# Reading a nanobody interface on a Solirubrobacter anti-sigma factor antagonist

The nanobody covers a mostly helical surface on its target, an anti-sigma factor antagonist from Solirubrobacter. One helix presents aliphatic side chains interspersed with arginines, and a neighboring patch adds a methionine, a proline and a tyrosine.

Target sequence: MAAIERFSTASRRIGETTHIEVHGELDCSTVPWLEGRMDAVLHDGHGPVVLDLSDLRFMDVSGLRLAVRLKARAQLHGVDLSLMEGPAPVERVFELTGMRPYVPRTARR

Starting nanobody (VHH): QVQLVETGGGLVQPGGSLRLSCTASGFTGTRVQETWYRQAPGKQRELVAVIIVIFGDTNYTDSVRGRFTISRDNTKNMVYLQMNSLKPEDTAVYYCNVNNNGSWGQGTQVTVSS

This is the structural model for those sequences.
Amino acid sequence: MAAIERFSTASRRIGETTHIEVHGELDCSTVPWLEGRMDAVLHDGHGPVVLDLSDLRFMDVSGLRLAVRLKARAQLHGVDLSLMEGPAPVERVFELTGMRPYVPRTARR
Amino acid sequence: QVQLVETGGGLVQPGGSLRLSCTASGFTGTRVQETWYRQAPGKQRELVAVIIVIFGDTNYTDSVRGRFTISRDNTKNMVYLQMNSLKPEDTAVYYCNVNNNGSWGQGTQVTVSS
């Protein structure tokens, strides 16, 4: 019954790159929070952005849809968006849908 | 290897409409995004519209939002750009692309002039 935090983000700047760390579960109930955060970050256009999925516990198709939308929005703003690889279950969602190549990955930092 | 063919361009007066079409042959793999770009003389090619194939989500550059609509025919794998309320600033060669691959078609000229 104890509530586990379903979703949180943290941001940090490493050089010119902004890292957005995502924690918890990314599904239809939590996607809007990440979208709002990322829209603001991508609008500012201050350099490359990394969406860090490495600490997610869960992601479903709605999380995938958001990642793909964010890539399109980054392209329109001229911002380089890449992902830090998530755990195997999260990466499998990208693999099973054929979307993994569309959203480039970066190495862990 | 991918061959892109754009059609539907032409000369139109300000306020008019055009519908562009795009076919892609020789493409293998999953179509993730389909895009329209444009290039005016002396300018760099700019992204105009994006559709995400599996989800149907669309996005547009600010200068065309509300006037242009990207769509696709899933049966024919054709991509369209409906352009309404055309302005002289929309004059350009328009290009489509699939997954931002490295291949480009010849494009289709759109000229908006009184």
């Amino acid at each position: 019954m104890a509530a586990i935090e379903r979703f949180s983000t943290a941001s940090r700047r490493i050089g010119e790159t902004t890292h957005i760390e995502v924690h918890g579960e990314l599904d239809c109930s939590t996607v809007p929070w990440l979208e709002g955060r990322m829209d603001a970050v991508l609008h500012d256009g201050h350099g490359p952005v990394v969406l860090d999925l490495s600490d997610l516990r869960f992601m479903d198709v709605s999380g995938l849809r958001l990642a793909v939308r964010l890539k399109a929005r980054a392209q329109l703003h001229g911002v380089d968006l890449s992902l830090m690889e998530g755990p195997a279950p999260v990466e499998r969602v990208f693999e099973l849908t054929g979307m993994r190549p569309y959203v480039p990955r970066t190495a862990r930092r | 290897q991918v061959q892109l063919v754009e059609t539907g361009g032409g000369l139109v007066q300000p306020g008019g409409s055009l519908r562009l079409s795009c076919t892609a042959s020789g493409f293998t793999g999953t179509r993730v995004q389909e895009t329209w770009y444009r290039q005016a003389p002396g300018k760099q090619r700019e992204l105009v519209a994006v559709i995400i194939v599996i989800f149907g989500d669309t996005n547009y550059t600010d200068s065309v939002r509300g006037r242009f609509t990207i769509s696709r025919d899933n049966t024919k794998n054709m991509v369209y750009l409906q352009m309404n309320s055309l302005k002289p600033e929309d004059t350009a060669v328009y290009y489509c692309n699939v997954n931002n691959n490295g291949s480009w078609g010849q494009g289709t000229q759109v000229t908006v002039s009184s």

Numbering runs sequentially along each chain and follows no antibody scheme. All structures and outcomes here are computed predictions, with no affinity measurements behind them.

At the start, the binder's CDR2 follows the arginine-bearing helix. Binder F55 rests against target V61, L64 and R65, while binder D57 forms salt bridges with target R65 and R69. Binder I52, V50 and N59 meet target V68, A72 and L76, respectively, and framework L47 lies against target Q75 and L76. On the neighboring patch, target M99 meets binder V32 and I54, and target Y102 meets binder V32 and Q33.

Each variant is made from the best design so far, called the template, and compared with it.

## CDR2 along the helix

Variant 1 combines I52→L, F55→D and D57→N, and its predicted affinity is far lower. The model cannot place it reliably, so there are no new contacts to read. The swaps reshape the side chain on target V68, put a carboxylate where a ring meets target V61 and L64, and remove the charge paired with the arginines. Any of these could contribute.

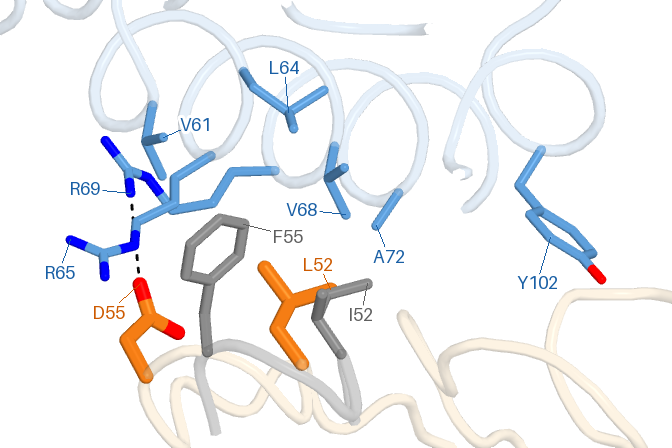
Binder F55→D and I52→L near target V61, L64, R65 and V68, with old side chains in gray, new ones in orange and target residues in blue. Only one of the repeated predictions is pictured each time, with dashes for its possible hydrogen bonds; the text counts only contacts that most of the models share.

## CDR1 and the methionine–tyrosine patch

Variant 2 makes the single CDR1 swap V32→Y and ranks far better. Valine touches target M99 and Y102, and tyrosine keeps both while also reaching target P101. The larger ring probably covers this largely nonpolar patch more fully. Elsewhere, binder N59 gains a hydrogen bond to target R73. This variant becomes the template.

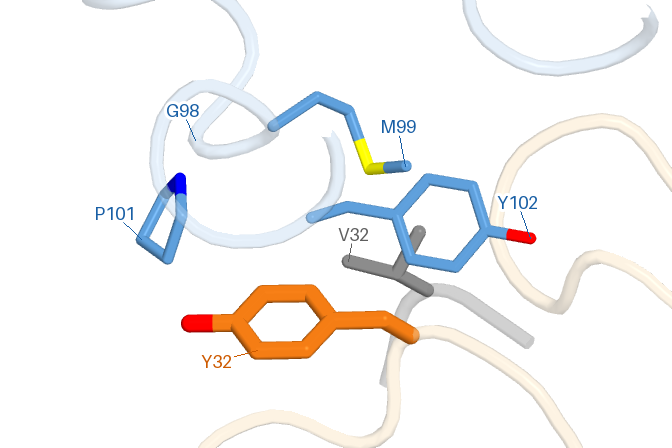
Binder V32→Y beside target G98, M99, P101 and Y102.

Variant 3 carries Y32→L, Q33→T and, in CDR3, N100→S, a set expected to reduce affinity. Leucine retains only target M99. Threonine still touches target Y102 but lacks glutamine's hydrogen bond, and serine gives up a glancing contact with target Q75. The bond from binder N59 to target R73 also disappears. The smaller CDR1 side chains may lack reach, although no swap is isolated.

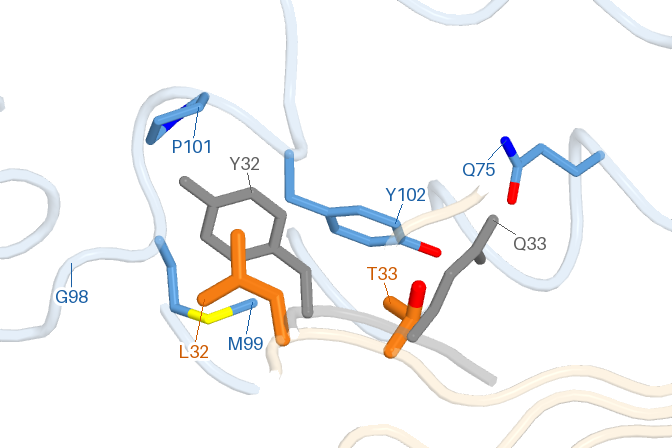
Binder Y32→L and Q33→T with target Q75, M99, P101 and Y102.

## Position 55 in CDR2

Variant 4 tests F55→Q, which is computed to be strongly unfavorable. In the template, the ring lies against target V61, L64, R65 and V68, and the residue's backbone hydrogen-bonds to R65. With glutamine, no dependable binding mode emerges. A polar amide is probably a poor match for this hydrocarbon surface.

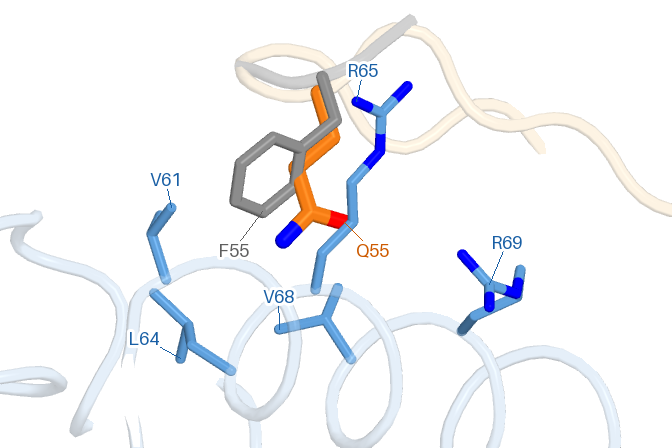
Binder F55→Q, overlaid on the template's pose, with target V61, L64, R65 and V68.

With F55→L, variant 5 has far lower predicted affinity. Leucine keeps the position facing target V61 and L64 nonpolar, yet the binder's placement becomes uncertain. Hydrophobicity alone therefore seems insufficient, and the site may need the breadth and flatness of a phenyl ring.

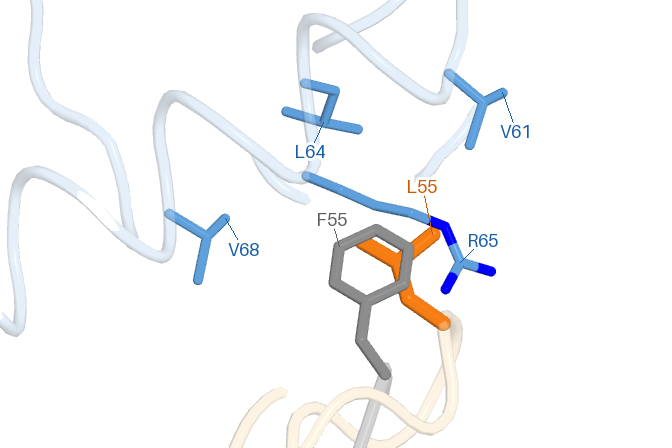
Binder F55→L among target V61, L64, R65 and V68.

## Across CDR1 and CDR2

Variant 6 brings together Y32→V, Q33→R and N100→G, and ranks far worse. Valine gives up target P101, arginine hydrogen-bonds to target Q75 instead of Y102, and glycine makes no lasting contact. New hydrogen bonds form from the backbone of binder T30 to target Y102 and from binder Y37 to target Q75, but binder V50, I52 and F55 all shed interactions. Undoing the swap from variant 2 plausibly explains part of the drop.

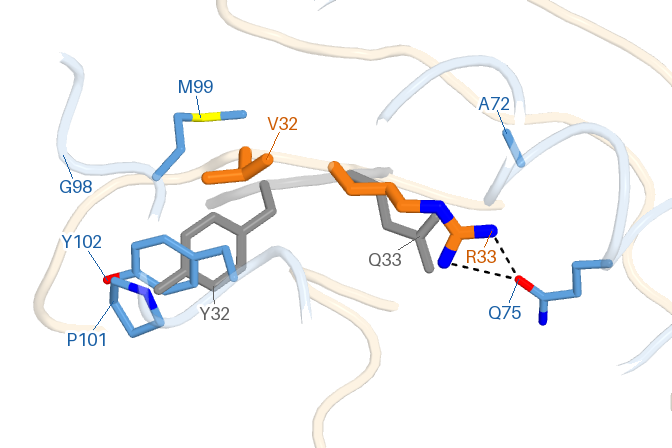
Binder Y32→V and Q33→R near target Q75, M99, P101 and Y102.

In variant 7, I54→R, F55→G and D57→T are expected to reduce affinity sharply. The complex is too uncertain to describe. The swaps put a charge where isoleucine meets target M99, delete the phenyl ring and remove the partner of target R65 and R69, which probably strips away much of CDR2's hold.

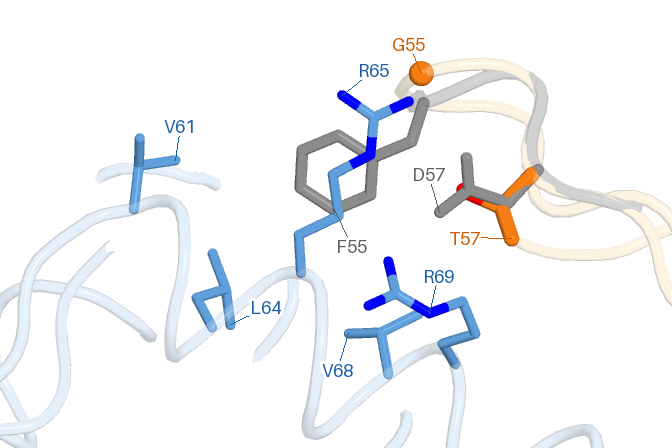
Binder F55→G and D57→T, overlaid on the template's pose, beside target V61, L64, R65 and R69.

Variant 8 has only N59→R, and predicted affinity is much lower. Asparagine hydrogen-bonds to target R73 and touches L76. Arginine lies along target R69, A72 and L76 and forms a salt bridge with target E35, but it loses the R73 bond and brings its positive charge close to R69. Repulsion and the lost bond may outweigh the gains, so judge a new salt bridge together with the charges around it.

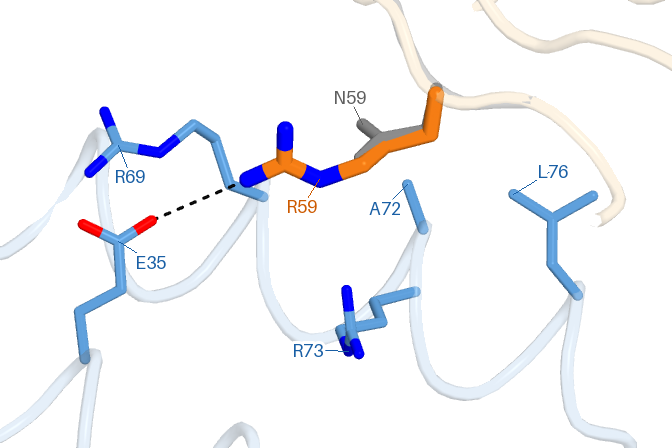
Binder N59→R with target E35, R69, A72, R73 and L76.

F55→D, D57→Q and N100→L make up variant 9, which is computed to be highly unfavorable. No trustworthy arrangement of the chains results. As in variant 1, aspartate replaces the ring and position 57 loses the charge that pairs with target R65 and R69. Those changes are likelier causes than disturbing the faint contact between binder N100 and target Q75.

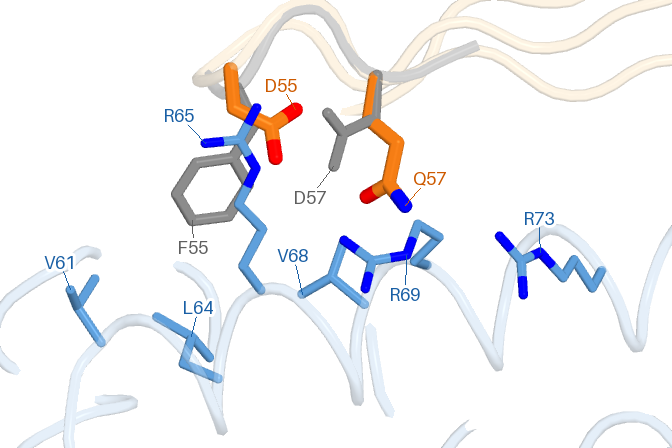
Binder F55→D and D57→Q, superimposed on the template's pose, near target L64, R65, V68 and R69.

## The binder's aromatic positions

Variant 10 introduces Y32→F, F55→W and, in CDR3, N101→T, and it ranks far worse. Phenylalanine keeps target M99 and Y102 but trades target P101 for V68. Tryptophan loses target V61 and the backbone bond to R65. Binder Q33 and I52 both leave target Y102, although binder T30 now touches it. Binder position 101 has no persistent contact before or after, so the ring changes are the likelier cause.

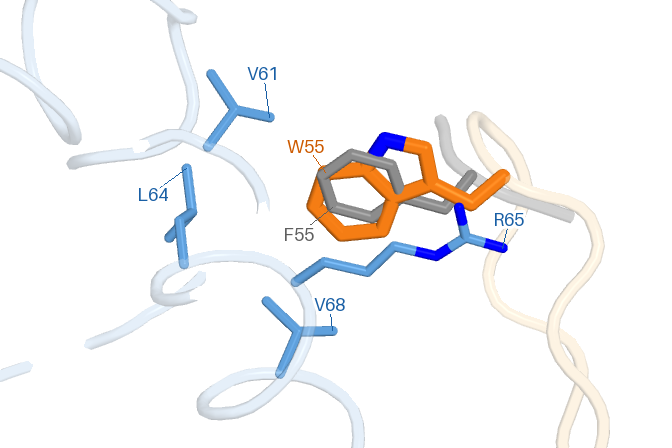
Binder F55→W against target V61, L64, R65 and V68.

For variant 11, with Y32→D, F55→Y and D57→L, predicted affinity is far lower. Its binding geometry is unresolved. Plausible costs include a charge replacing the ring on target M99 and P101, a hydroxyl added near target V61 and L64, and the loss of the salt-bridging carboxylate.

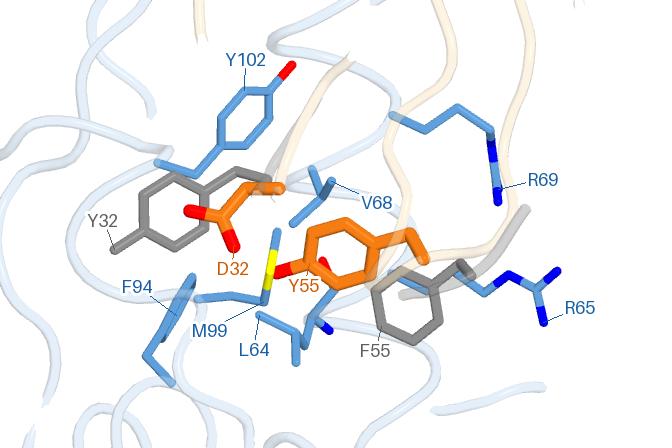
Binder F55→Y and Y32→D, overlaid on the template's pose, with target L64, R65, V68, M99 and Y102.

Variant 12, F55→M alone, is expected to reduce affinity greatly. Methionine is long and nonpolar, but the model finds no convincing placement for the variant. Together with the leucine result, this suggests that a flexible chain cannot replace the rigid ring across target V61, L64, R65 and V68.

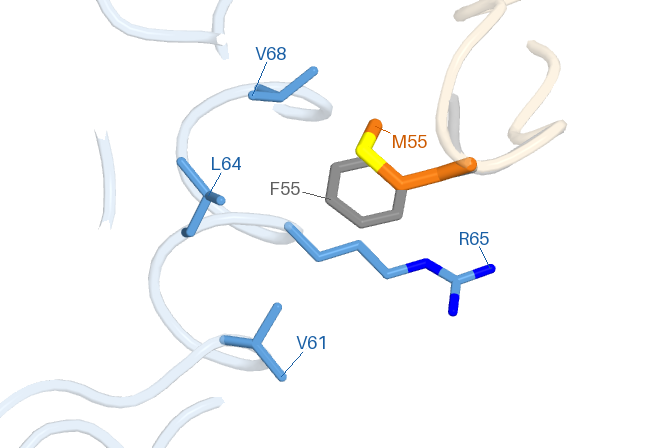
Binder F55→M, superimposed on the template's pose, beside target V61, L64, R65 and V68.

## The polar contacts

Variant 13 makes the swap Q33→H and ranks much worse. Histidine still touches target Y102, but glutamine's hydrogen bond to it is gone. Farther away, binder V50 loses target L76 and binder N59 loses its bond to target R73. Glutamine's reach and bonding geometry may help set how the whole binder sits.

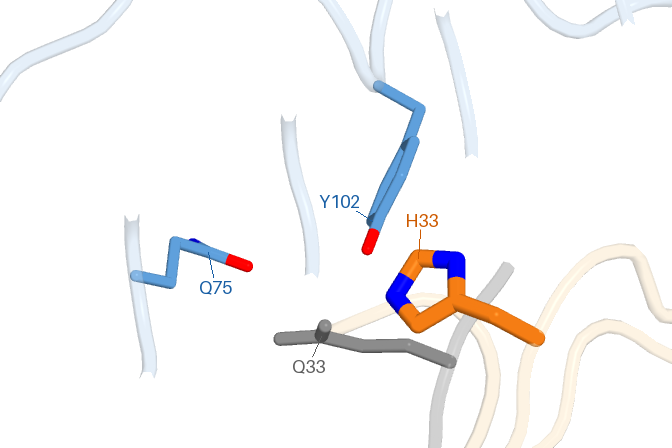
Binder Q33→H with target Q75 and Y102.

Variant 14 combines D57→V, N59→P and N100→R, a set computed to be strongly unfavorable. Although binder F55 is intact, the complex cannot be modelled with confidence. Valine and proline cannot reproduce the polar bonds to target R65, R69 and R73. Proline may also distort the backbone, and the new arginine adds positive charge opposite an already basic helix.

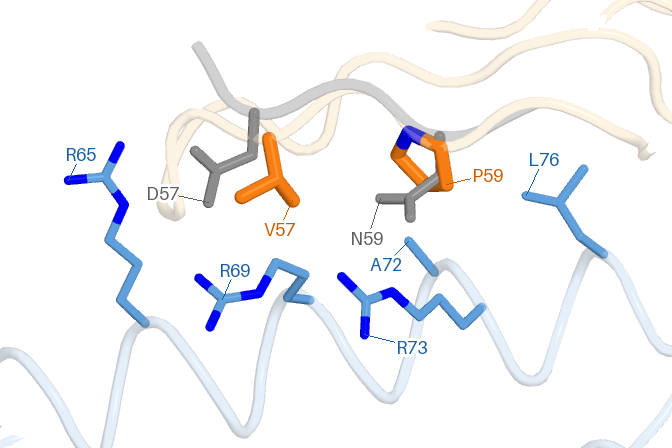
Binder N59→P and D57→V, overlaid on the template's pose, near target R65, R69, R73 and L76.

## Position 32 together with CDR2

With Y32→F, F55→W and N100→G, variant 15 has much lower predicted affinity. It yields no reliable structure, so new contacts cannot explain the result. It shares its ring swaps with variant 10 but differs in CDR3, which casts suspicion on that pair without separating them.

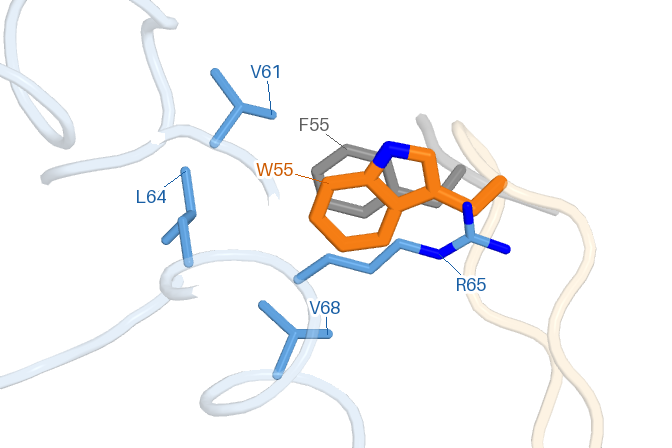
Binder F55→W near target V61, L64, R65 and V68.

Variant 16 combines Y32→R, I54→L and N59→H, and is expected to enhance affinity. Arginine keeps tyrosine's contacts with target M99, P101 and Y102 and adds a hydrogen bond to the backbone of target G98, in a loop. Its long stem appears to cover the patch while its polar tip finds a partner. Position 54 moves from target M99 to T97.

Histidine exchanges asparagine's contacts with target R73 and L76 for R69 and A72, while binder V50 leaves A72. Being shorter than arginine and mostly neutral, histidine may avoid the repulsion suspected in variant 8. No swap can be credited alone, and all three pass into the new template.

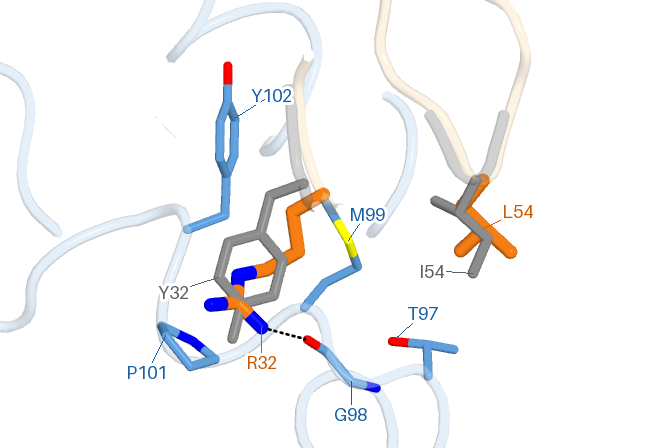
Binder Y32→R and I54→L beside target T97, G98, M99, P101 and Y102.

Variant 17 applies R32→H, L54→F and F55→W, and ranks far worse. Histidine stays on the patch but loses the bond to target G98, and phenylalanine only grazes target T97 and M99. Tryptophan picks up target M99 and again lets go of V61, suggesting that the larger ring seats differently. Binder Q33 also loses its hydrogen bond to target Y102. The template stays as it is.

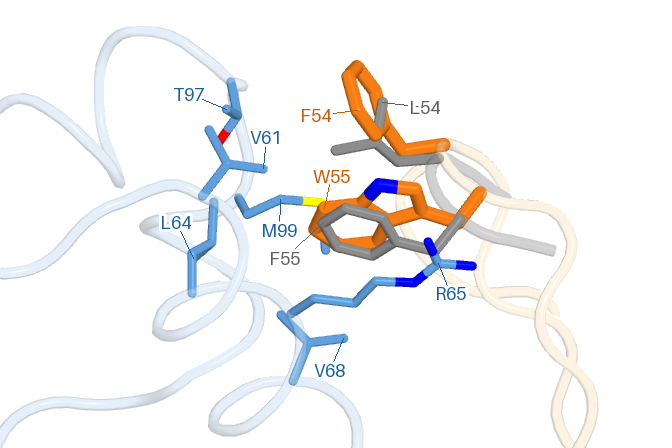
Binder F55→W and L54→F with target V61, L64, R65, V68, T97 and M99.

## The whole interface

The best design overall is variant 16, which ranks far better than the start and has a confidently predicted interface. It differs from the starting nanobody by V32→R, I54→L and N59→H.

Final sequence: QVQLVETGGGLVQPGGSLRLSCTASGFTGTRRQETWYRQAPGKQRELVAVIIVLFGDTHYTDSVRGRFTISRDNTKNMVYLQMNSLKPEDTAVYYCNVNNNGSWGQGTQVTVSS

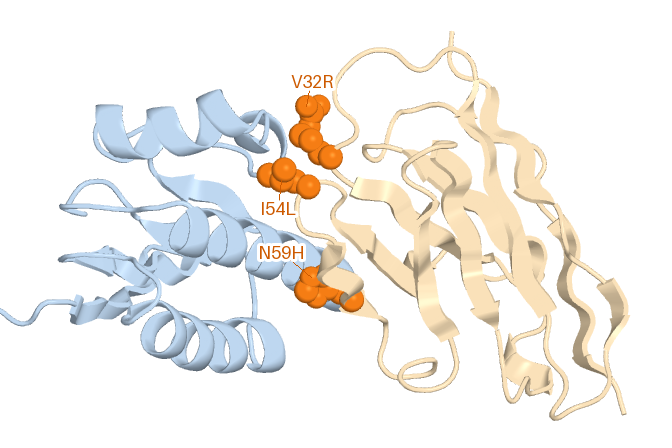
The final complex, with the target in pale blue, the binder in pale orange and side chains that differ from the start as orange spheres.

Along the helix, the predictions favor phenylalanine at binder position 55, against target V61, L64, R65 and V68. Glutamine, leucine and methionine each rank far worse there, as does every combination containing another replacement. They also favor keeping binder D57 opposite target R65 and R69, although it is never swapped alone. Nonpolar binder L47, V50 and I52 complete this side of the interface.

On the neighboring patch, the predictions favor a side chain at binder position 32 that spans target M99, P101 and Y102, as tyrosine and arginine do. Beside it, they favor glutamine at 33, hydrogen-bonded to target Y102. Leucine at 54 and histidine at 59 are supported only as a set with arginine at 32.

The changes to avoid, on these predictions, are replacing the phenyl ring at binder position 55, shortening 32, giving up the hydrogen bond at 33, and placing arginine at 59 beside target R69.